# Side chains at a minibinder's interface with NMDAR2C

The target is the N-methyl-D-aspartate receptor NMDAR2C subunit from Gemmataceae, or possibly one domain of it.

Target sequence: MVSPERLASMQKSWVRTLDQYRVAPTDAYPPFDVLVAAYSAPERHYHNLEHLNEMFRVVERLAPTVENPNALQLAIWFHDAVYDSRAKDNEQRSGELAVDLLGPIGVPASAIERIVRMIWATAHAAEAPGDHDTRVLLDADLAILGASEERYARYARDIRQEYSWVPEAEYRAGRTAVLERFLAAPRLYHTPIMFEEGEQRARSNLRNELAELQNARGA

Starting binder sequence: GREESKKEMATLLSAMIEARAEVRVLAGDRLDQLKDFDAFFEEIDQLFEEFFETDDLEKDKELEKEIKKKAKEWFKVYKKLYKKFKELNEAAQ

Predicted complex (target, then binder):
């Protein structure tokens, strides 16, 4: 999915991030390989390396405000590391994987605890997100909602493909419920920059898809 | 040209990263058996870093030759490890 140049750059960034925790490259390669394999799985049409790359770009725009950039980088990598469209505990299991892969290579327990809390927040269940870095992560995770109409349309198709095992009527009902939940929230984005730049586009994209689902014309 | 060489070398590095990840998955909990393999990768990766950072055309040609030679050796090790772990996994079924 990502270019060869981008994959090479992602490994360099990963090694540099773990170097900040005093982890040598030979100890950094194994968890990186596990993560790349997970995000490269053929069933991952949206929750793949392109998704991570898009999140990294959002974080770069917000970088001056980030307090713990290395922990945030690791939280991005792990947040969808376990992803099964049939499961309901993906975020919990992704946090467990972060513990299992980062602990043995010597990342401090306090850093892992911070990373795990950020991963769990990506379930988007909390009424008020915690610290600023968590808000940055959550906004990066939902940045796709405020993308161009063309990119949003591709995202919507990719999500349908990841749920291809769900019959059409059931998928449309479930997707409708997800979109209605997003639209019911007082705001989608928690950082000032993302709210100012993306909130209205995101709501327009969500309403457009919701209208298409409710009209049932594609069926 | 120089841009074509950088693309070729990035493609080679990416292929090595993907191959290393593939063997890692096959190895499962046999990670101790990959320590020398990872050290060999690190040696080559340092040459890649130097290649991408240098502006010296003569040094670029020397690095490219060395990288390709070592990558060829590395892929021979990869193929042996791939076969080894695939056979071990099938025997465990």
């Amino acid at each position: 999915m990502v270019s060869p140049e981008r994959l090479a750059s992602m490994q360099k960034s990963w090694v540099r991030t773990l170097d900040q925790y005093r982890v040598a490259p030979t100890d950094a390669y194994p968890p990186f390989d596990v993560l790349v394999a997970a995000y490269s799985a053929p069933e991952r049409h949206y929750h793949n390396l392109e998704h991570l790359n898009e999140m990294f770009r959002v974080v770069e725009r917000l970088a001056p405000t980030v307090e713990n950039p290395n922990a945030l980088q690791l939280a991005i990598w792990f947040h969808d590391a376990v992803y099964d469209s049939r499961a309901k505990d993906n975020e919990q299991r992704s946090g467990e994987l972060a513990v299992d892969l980062l602990g043995p290579i010597g990342v401090p327990a306090s850093a892992i605890e911070r990373i795990v809390r950020m991963i769990w927040a990506t379930a988007h269940a909390a009424e008020a997100p915690g610290d600023h870095d968590t808000r940055v992560l959550l906004d990066a995770d939902l940045a796709i909602l405020g993308a161009s109409e063309e990119r949003y349309a591709r995202y919507a198709r990719d999500i349908r493909q990841e749920y291809s095992w769900v019959p059409e009527a059931e998928y449309r009902a479930g997707r409708t419920a997800v979109l209605e939940r997003f639209l019911a929230a007082p705001r989608l984005y928690h950082t000032p920059i993302m709210f100012e730049e993306g909130e209205q586009r995101a709501r327009s994209n969500l309403r457009n898809e919701l209208a298409e689902l409710q009209n049932a014309r594609g069926a | 040209g120089r841009e074509e060489s950088k693309k070729e070398m990035a493609t080679l590095l990416s292929a090595m990263i993907e191959a290393r990840a593939e063997v890692r998955v096959l190895a499962g909990d046999r990670l101790d058996q990959l320590k020398d393999f990872d050290a060999f990768f690190e040696e080559i990766d340092q040459l890649f870093e130097e290649f991408f950072e240098t502006d010296d055309l003569e040094k670029d040609k020397e690095l490219e030759k060395e990288i390709k030679k070592k990558a060829k050796e590395w892929f021979k090790v990869y193929k042996k490890l791939y076969k080894k772990f695939k056979e071990l996994n099938e025997a465990a079924q």

All structures and outcomes here are computed predictions about the interface, not measurements.

## Helix 2 beside the target's Tyr29

The first candidate carries E42R, which reverses a charge on the binder's helix 2, where Glu42 lies against the target's Pro25, Thr26 and Tyr29. Is the predicted effect on affinity positive, negative, or null?

Positive, and large, so this candidate becomes the working design. Arg42 touches the same residues, and the binder's Asp45 gains a hydrogen bond to the target's Tyr29. Arginine may help orient Asp45, about one helical turn away, where glutamate would tend to repel it.

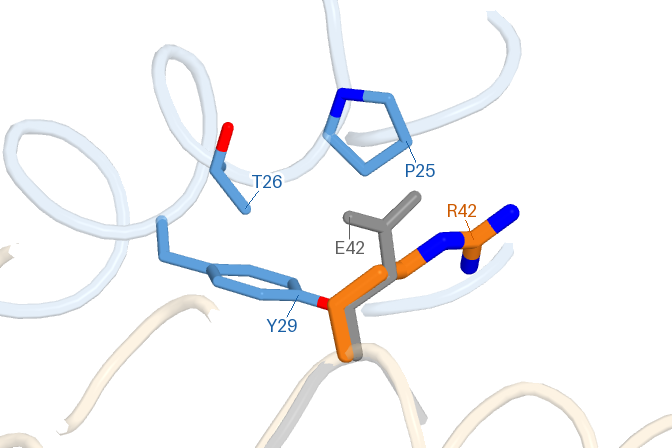
E42R beside the target's Pro25, Thr26 and Tyr29, with the old side chain gray, the new one orange and target residues blue. Throughout, dashed lines are the polar contacts of just the one model drawn; only those that persist from model to model count as bonds in the text.

## The middle of helix 1

I17A shortens the binder's Ile17, which rests on the target's Leu7 and Gln11. Would this candidate be expected to bind less well than the working design?

Yes, much weaker binding is predicted, and Ile17 stays. The prediction finds no reliable placement on the target, so there are no new contacts to inspect. Alanine's methyl group probably cannot fill the space that isoleucine occupies.

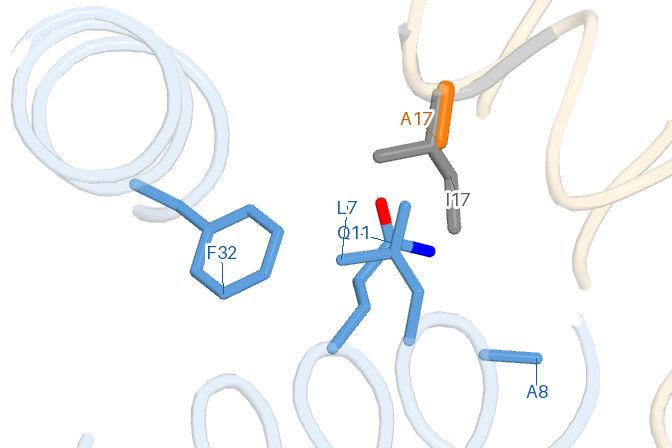
I17A laid onto the working design's pose, near the target's Leu7, Ala8, Gln11 and Phe32.

The binder's Arg20 hydrogen-bonds to the target's Gln11, lies against Tyr29 and Asp33, and forms a salt bridge with that aspartate. Would ordering R20S be expected to give a better binder?

No, a far worse one is predicted, with no dependable bound arrangement. Serine can form hydrogen bonds, but it is uncharged and likely too short to reach arginine's partners.

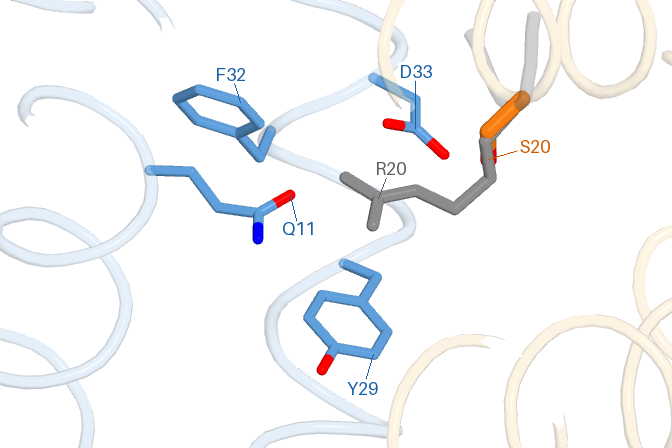
R20S overlaid on the working design's pose, with the target's Gln11, Tyr29, Phe32 and Asp33.

One turn along, the binder's Arg24 touches the target's Pro30 and Asp33 and also forms a salt bridge with the latter. Evaluate R24L: is the predicted binder better, worse, or equivalent?

Worse, by a wide margin, and its position on the target becomes uncertain. Leucine offers nonpolar surface, but this apparently cannot replace arginine's reach and charged tip.

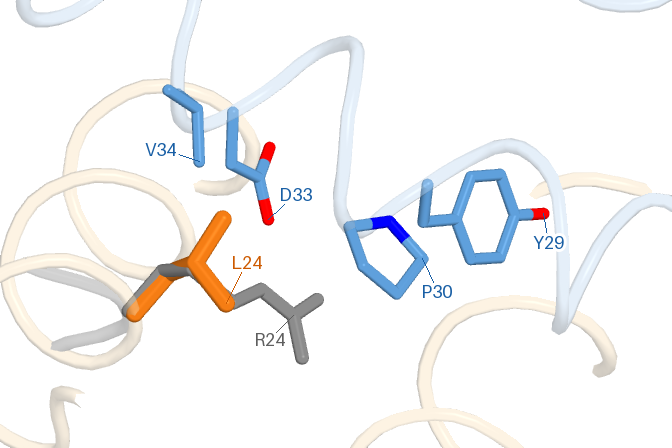
R24L placed in the working design's pose, beside the target's Tyr29, Pro30, Asp33 and Val34.

I17W puts a large aromatic side chain where the binder's Ile17 meets the target's Leu7 and Gln11. Can this substitution be regarded as beneficial for engaging the target?

No, it is predicted to be strongly detrimental, and no convincing complex emerges. Tryptophan may crowd the target's surface. Together with the alanine result, this suggests a space that suits a medium-sized hydrophobic side chain.

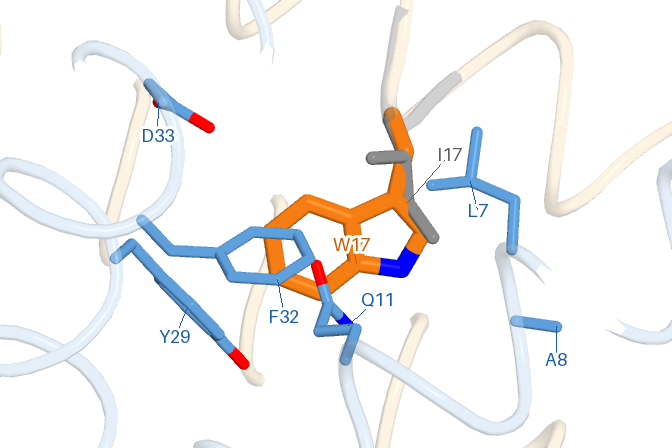
I17W superimposed on the working design's pose, among the target's Leu7, Ala8, Gln11, Tyr29, Phe32 and Asp33.

R24I replaces the binder's Arg24, the neighbor of the target's Pro30 and Asp33, with isoleucine. Is the computed effect on affinity positive, negative, or null?

Strongly negative, with no trustworthy placement of the binder. Like leucine, isoleucine is shorter than arginine and neutral, so moving the branch point probably leaves the same shortcomings.

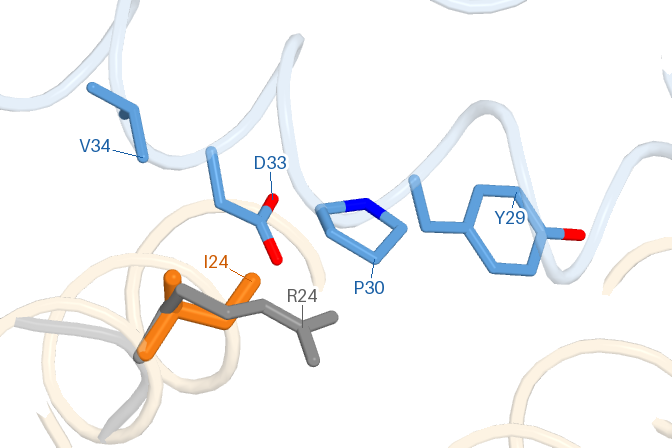
R24I laid onto the working design's pose, near the target's Tyr29, Pro30, Asp33 and Val34.

R20M puts a flexible, nonpolar chain where the binder's Arg20 contacts the target's Gln11, Tyr29 and Asp33. Is this candidate expected to bind less well than the working design?

Yes, far weaker binding is predicted, and the bound arrangement is unresolved. Methionine keeps much of arginine's length but cannot reproduce its hydrogen bonding or salt bridge. Read alongside serine, it suggests that this position needs both reach and a polar, positive end.

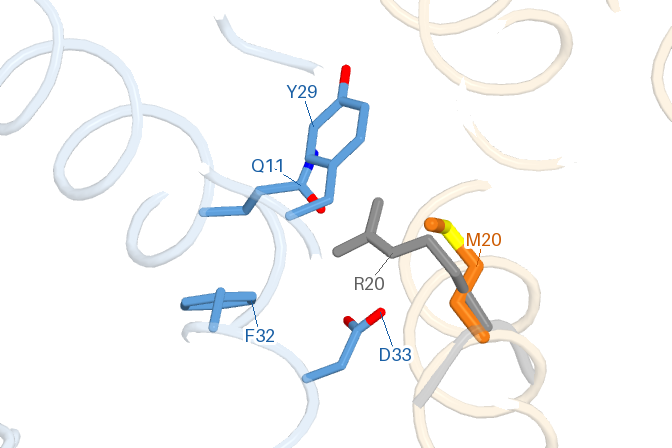
R20M overlaid on the working design's pose, with the target's Gln11, Tyr29, Phe32 and Asp33.

R24E reverses the charge of the binder's Arg24, which sits against the target's Pro30 and pairs with Asp33. Going by the prediction, would ordering this candidate give a better binder?

No, a much worse one is expected, and it cannot be placed with confidence. Glutamate would bring a negative charge close to the target's Asp33, plausibly adding repulsion to the loss of arginine's contacts.

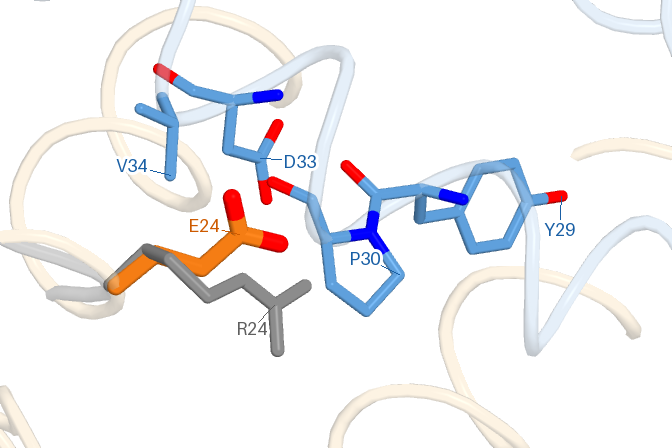
R24E placed in the working design's pose, beside the target's Tyr29, Pro30, Asp33 and Val34.

## Helix 2 and the loop beyond it

In the working design, which still carries only E42R, the binder's Asp45 hydrogen-bonds to the target's Tyr29. Evaluate D45N, which turns its carboxylate into an amide: is the predicted binder better, worse, or equivalent?

A far worse binder is predicted. Asn45 only grazes the target's Gln11 and Tyr29, and the hydrogen bond is gone. The two side chains are close in size, so the likely difference is charge: a carboxylate is the stronger acceptor for a tyrosine hydroxyl.

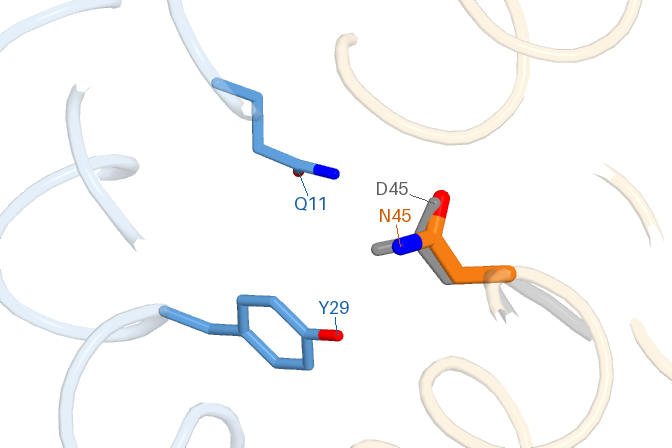
D45N with the target's Gln11 and Tyr29.

D55E lengthens the binder's Asp55, a loop residue with no consistent target contact, by one methylene group. Can it be regarded as beneficial for engaging the target?

Yes, it is predicted to be beneficial, and it joins E42R in the working design. Glu55 makes no consistent contact with the target either, so the contacts do not explain the gain.

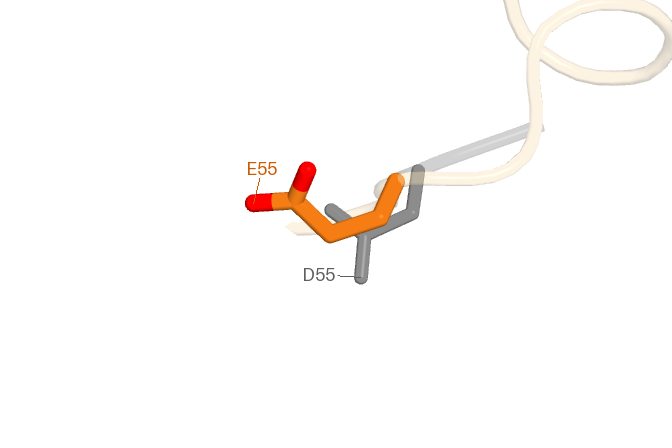
D55E, with no target residue close enough to be drawn.

## Along the face of helix 1

A10H introduces an imidazole ring where the binder's small Ala10 touches the target's Glu5. Is the modelled effect on affinity positive, negative, or null?

Negative, and large, with no reliable complex predicted. Histidine could in principle hydrogen-bond to glutamate, but its ring may be the wrong size or shape for this spot.

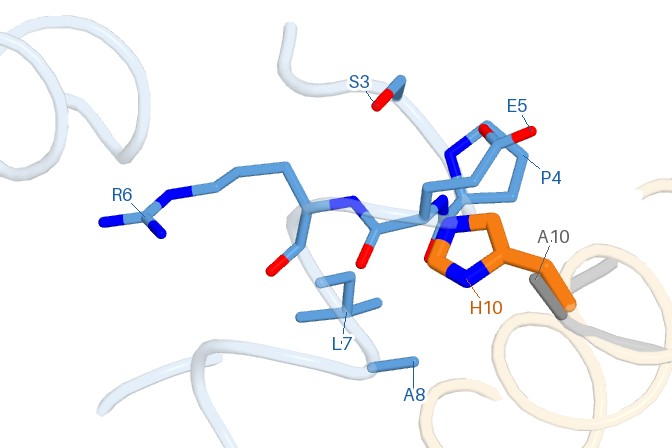
A10H laid onto the working design's pose, beside the target's stretch from Ser3 to Ala8, including Glu5.

The binder's Glu18 lies against the target's Leu7, and E18L makes it hydrophobic. Would this candidate be expected to bind less well than the working design?

Yes, much weaker binding is predicted. Leu18 keeps no steady contact with the target, although two leucines might seem natural partners. Glutamate's unbranched chain may reach the target's Leu7 more easily, or its charge may help in a way the contacts do not reveal.

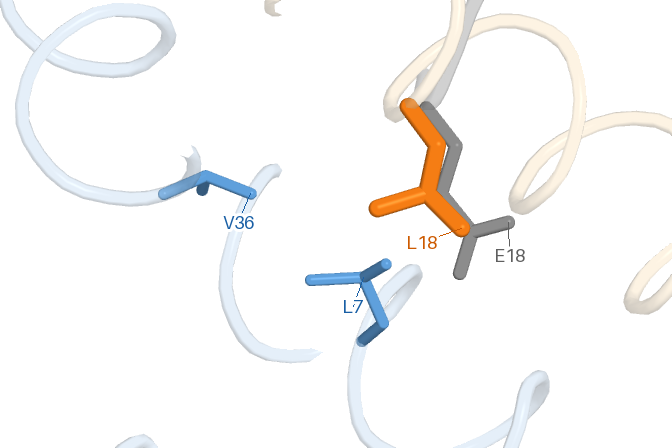
E18L with the target's Leu7 and Val36.

R24W offers a broad aromatic surface where the binder's Arg24 meets the target's Pro30 and Asp33. Would ordering it be expected to give a better binder?

No, a far worse binder is predicted, with no settled position on the target. Aromatic rings often pack well against proline, yet tryptophan fares poorly here, as leucine, isoleucine and glutamate do. Arginine's combination of length, flexibility and positive charge seems hard to replace.

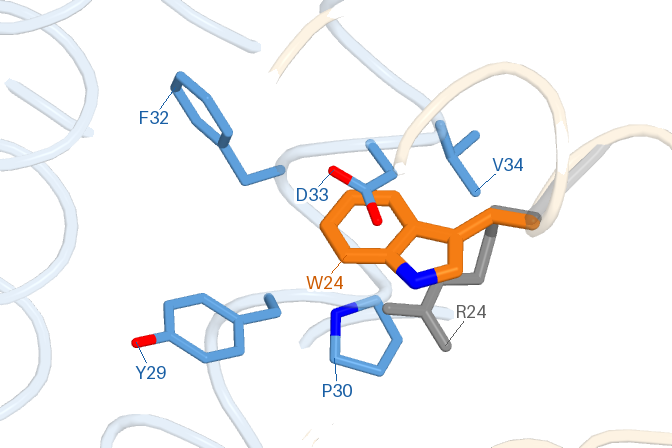
R24W overlaid on the working design's pose, with the target's Tyr29, Pro30, Phe32, Asp33 and Val34.

The binder's Ser14 sits against the target's Pro4. Evaluate S14L, a larger and nonpolar replacement: is the predicted binder better, worse, or equivalent?

Much worse, and the binding geometry is uncertain. Helix 1 may pass too close to the target's Pro4 to accommodate leucine, though the loss of serine's polarity could also matter.

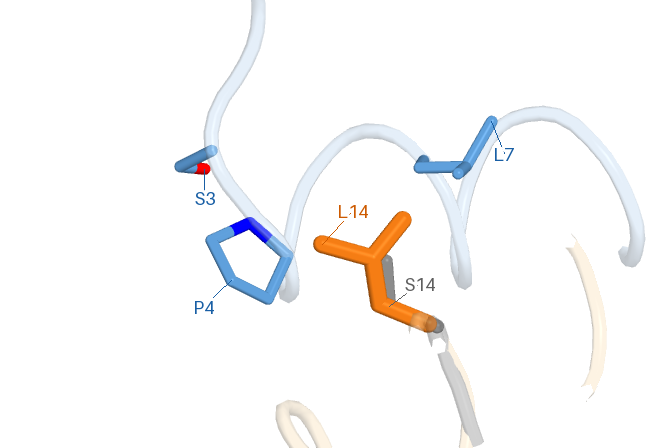
S14L placed in the working design's pose, near the target's Ser3, Pro4 and Leu7.

## The target's Tyr29 patch and Glu5 edge

F41N puts a small amide in place of the binder's Phe41, which reaches from helix 2 to the target's Gln11 and Tyr29. Can this substitution be regarded as beneficial for predicted binding?

No, it is predicted to be highly detrimental, and no credible bound structure results. Asparagine presumably cannot supply the broad, nonpolar surface that phenylalanine lays against those residues.

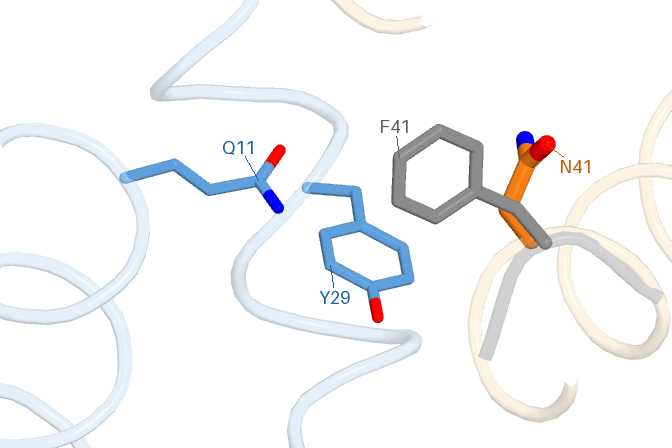
F41N superimposed on the working design's pose, with the target's Gln11 and Tyr29.

The binder's Asp38, also on helix 2, touches the target's Tyr29. D38Y exchanges its negative charge for an aromatic ring bearing a hydroxyl. Is the predicted effect on affinity positive, negative, or null?

Strongly positive, and D38Y is carried forward with E42R and D55E. Tyr38 lies against the target's Tyr29 and Pro30 and hydrogen-bonds to Asp33. Elsewhere, binder Leu31 now touches target Pro30, and binder Asp45 gains a hydrogen bond to target Gln11. Binder Arg24 reaches target Val34 but loses its salt bridge with Asp33.

Tyrosine likely suits this patch because its ring covers nonpolar surface while its hydroxyl donates to an acid that aspartate would repel. The result also suggests that Arg24 may offer more than its salt bridge.

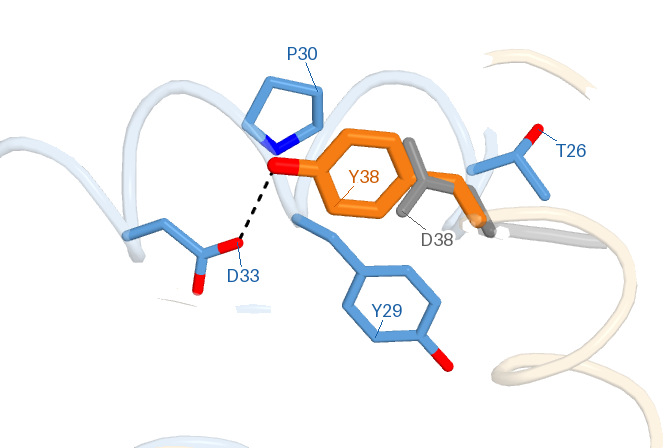
D38Y with the target's Thr26, Tyr29, Pro30 and Asp33.

R42H places histidine where the binder's Arg42 covers the target's Pro25, Thr26 and Tyr29. Is this candidate expected to bind less well than the updated working design?

No, comparable binding is predicted, and Arg42 is retained. His42 keeps those contacts and adds a hydrogen bond to the target's Tyr29, while binder Asp45 loses its bond to target Gln11. These changes may cancel. Because histidine is mostly neutral, the earlier gain here may owe more to removing glutamate than to adding positive charge.

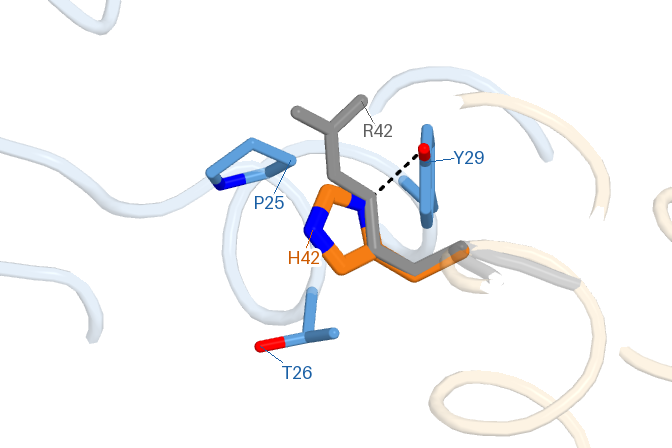
R42H with the target's Pro25, Thr26 and Tyr29.

Back on helix 1, A10V modestly enlarges the binder's Ala10, next to the target's Glu5. Would ordering it be expected to give a better binder?

No, an equivalent one is predicted, so Ala10 stays. Val10 touches the target's Pro4 as well as Glu5, with no evident benefit. The site appears to have room for a compact branched side chain, though not for histidine's ring.

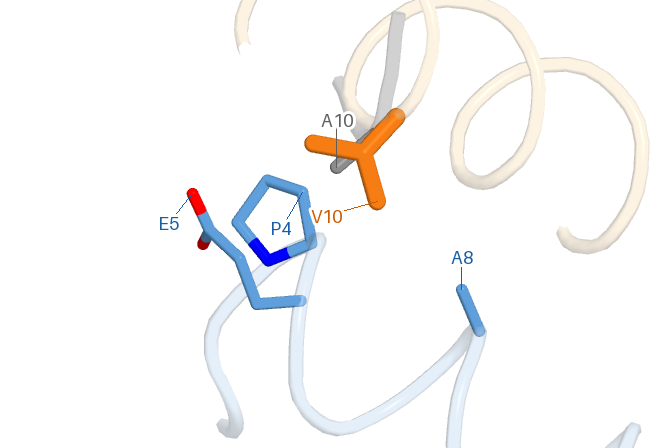
A10V with the target's Pro4, Glu5 and Ala8.

## The whole interface

The best design of the series combines D38Y, E42R and D55E, and it is predicted to bind far better than the starting binder.

Final binder sequence: GREESKKEMATLLSAMIEARAEVRVLAGDRLDQLKDFYAFFREIDQLFEEFFETEDLEKDKELEKEIKKKAKEWFKVYKKLYKKFKELNEAAQ

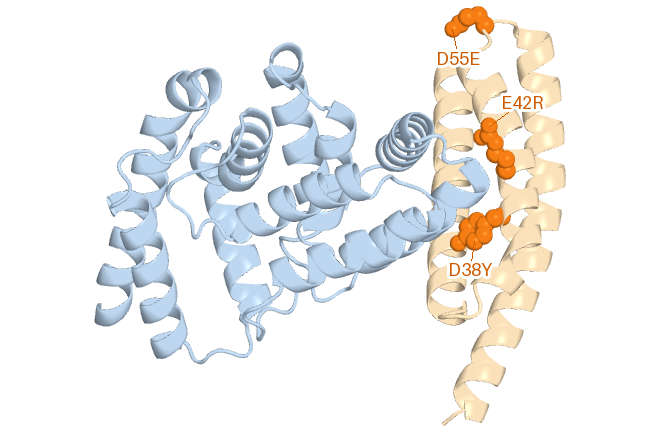
The final complex, with the target pale blue, the binder pale orange and the side chains that differ from the start as orange spheres.

On the binder's helix 1, the predictions favor a close steric fit: alanine or valine at position 10, serine over leucine at 14, and a medium-sized isoleucine at 17 against the target's Leu7 and Gln11. They also favor glutamate over leucine at 18, and arginines at both 20 and 24 near the target's Asp33.

On helix 2, they favor surrounding the target's Tyr29 with aromatic and hydrogen-bonding groups: tyrosine at 38, phenylalanine at 41, arginine or histidine at 42, and aspartate at 45. Glutamate is preferred at loop position 55, for reasons that remain unclear.

The predictions argue against acids at binder positions 24, 38 and 42, bulky replacements at 10, 14 and 17, shrinking Ile17 or Phe41, and neutralizing Asp45. They also discourage trading the charged residues at 18, 20 and 24 for hydrophobic ones. This surface appears to reward side chains that fit closely and also satisfy its polar groups.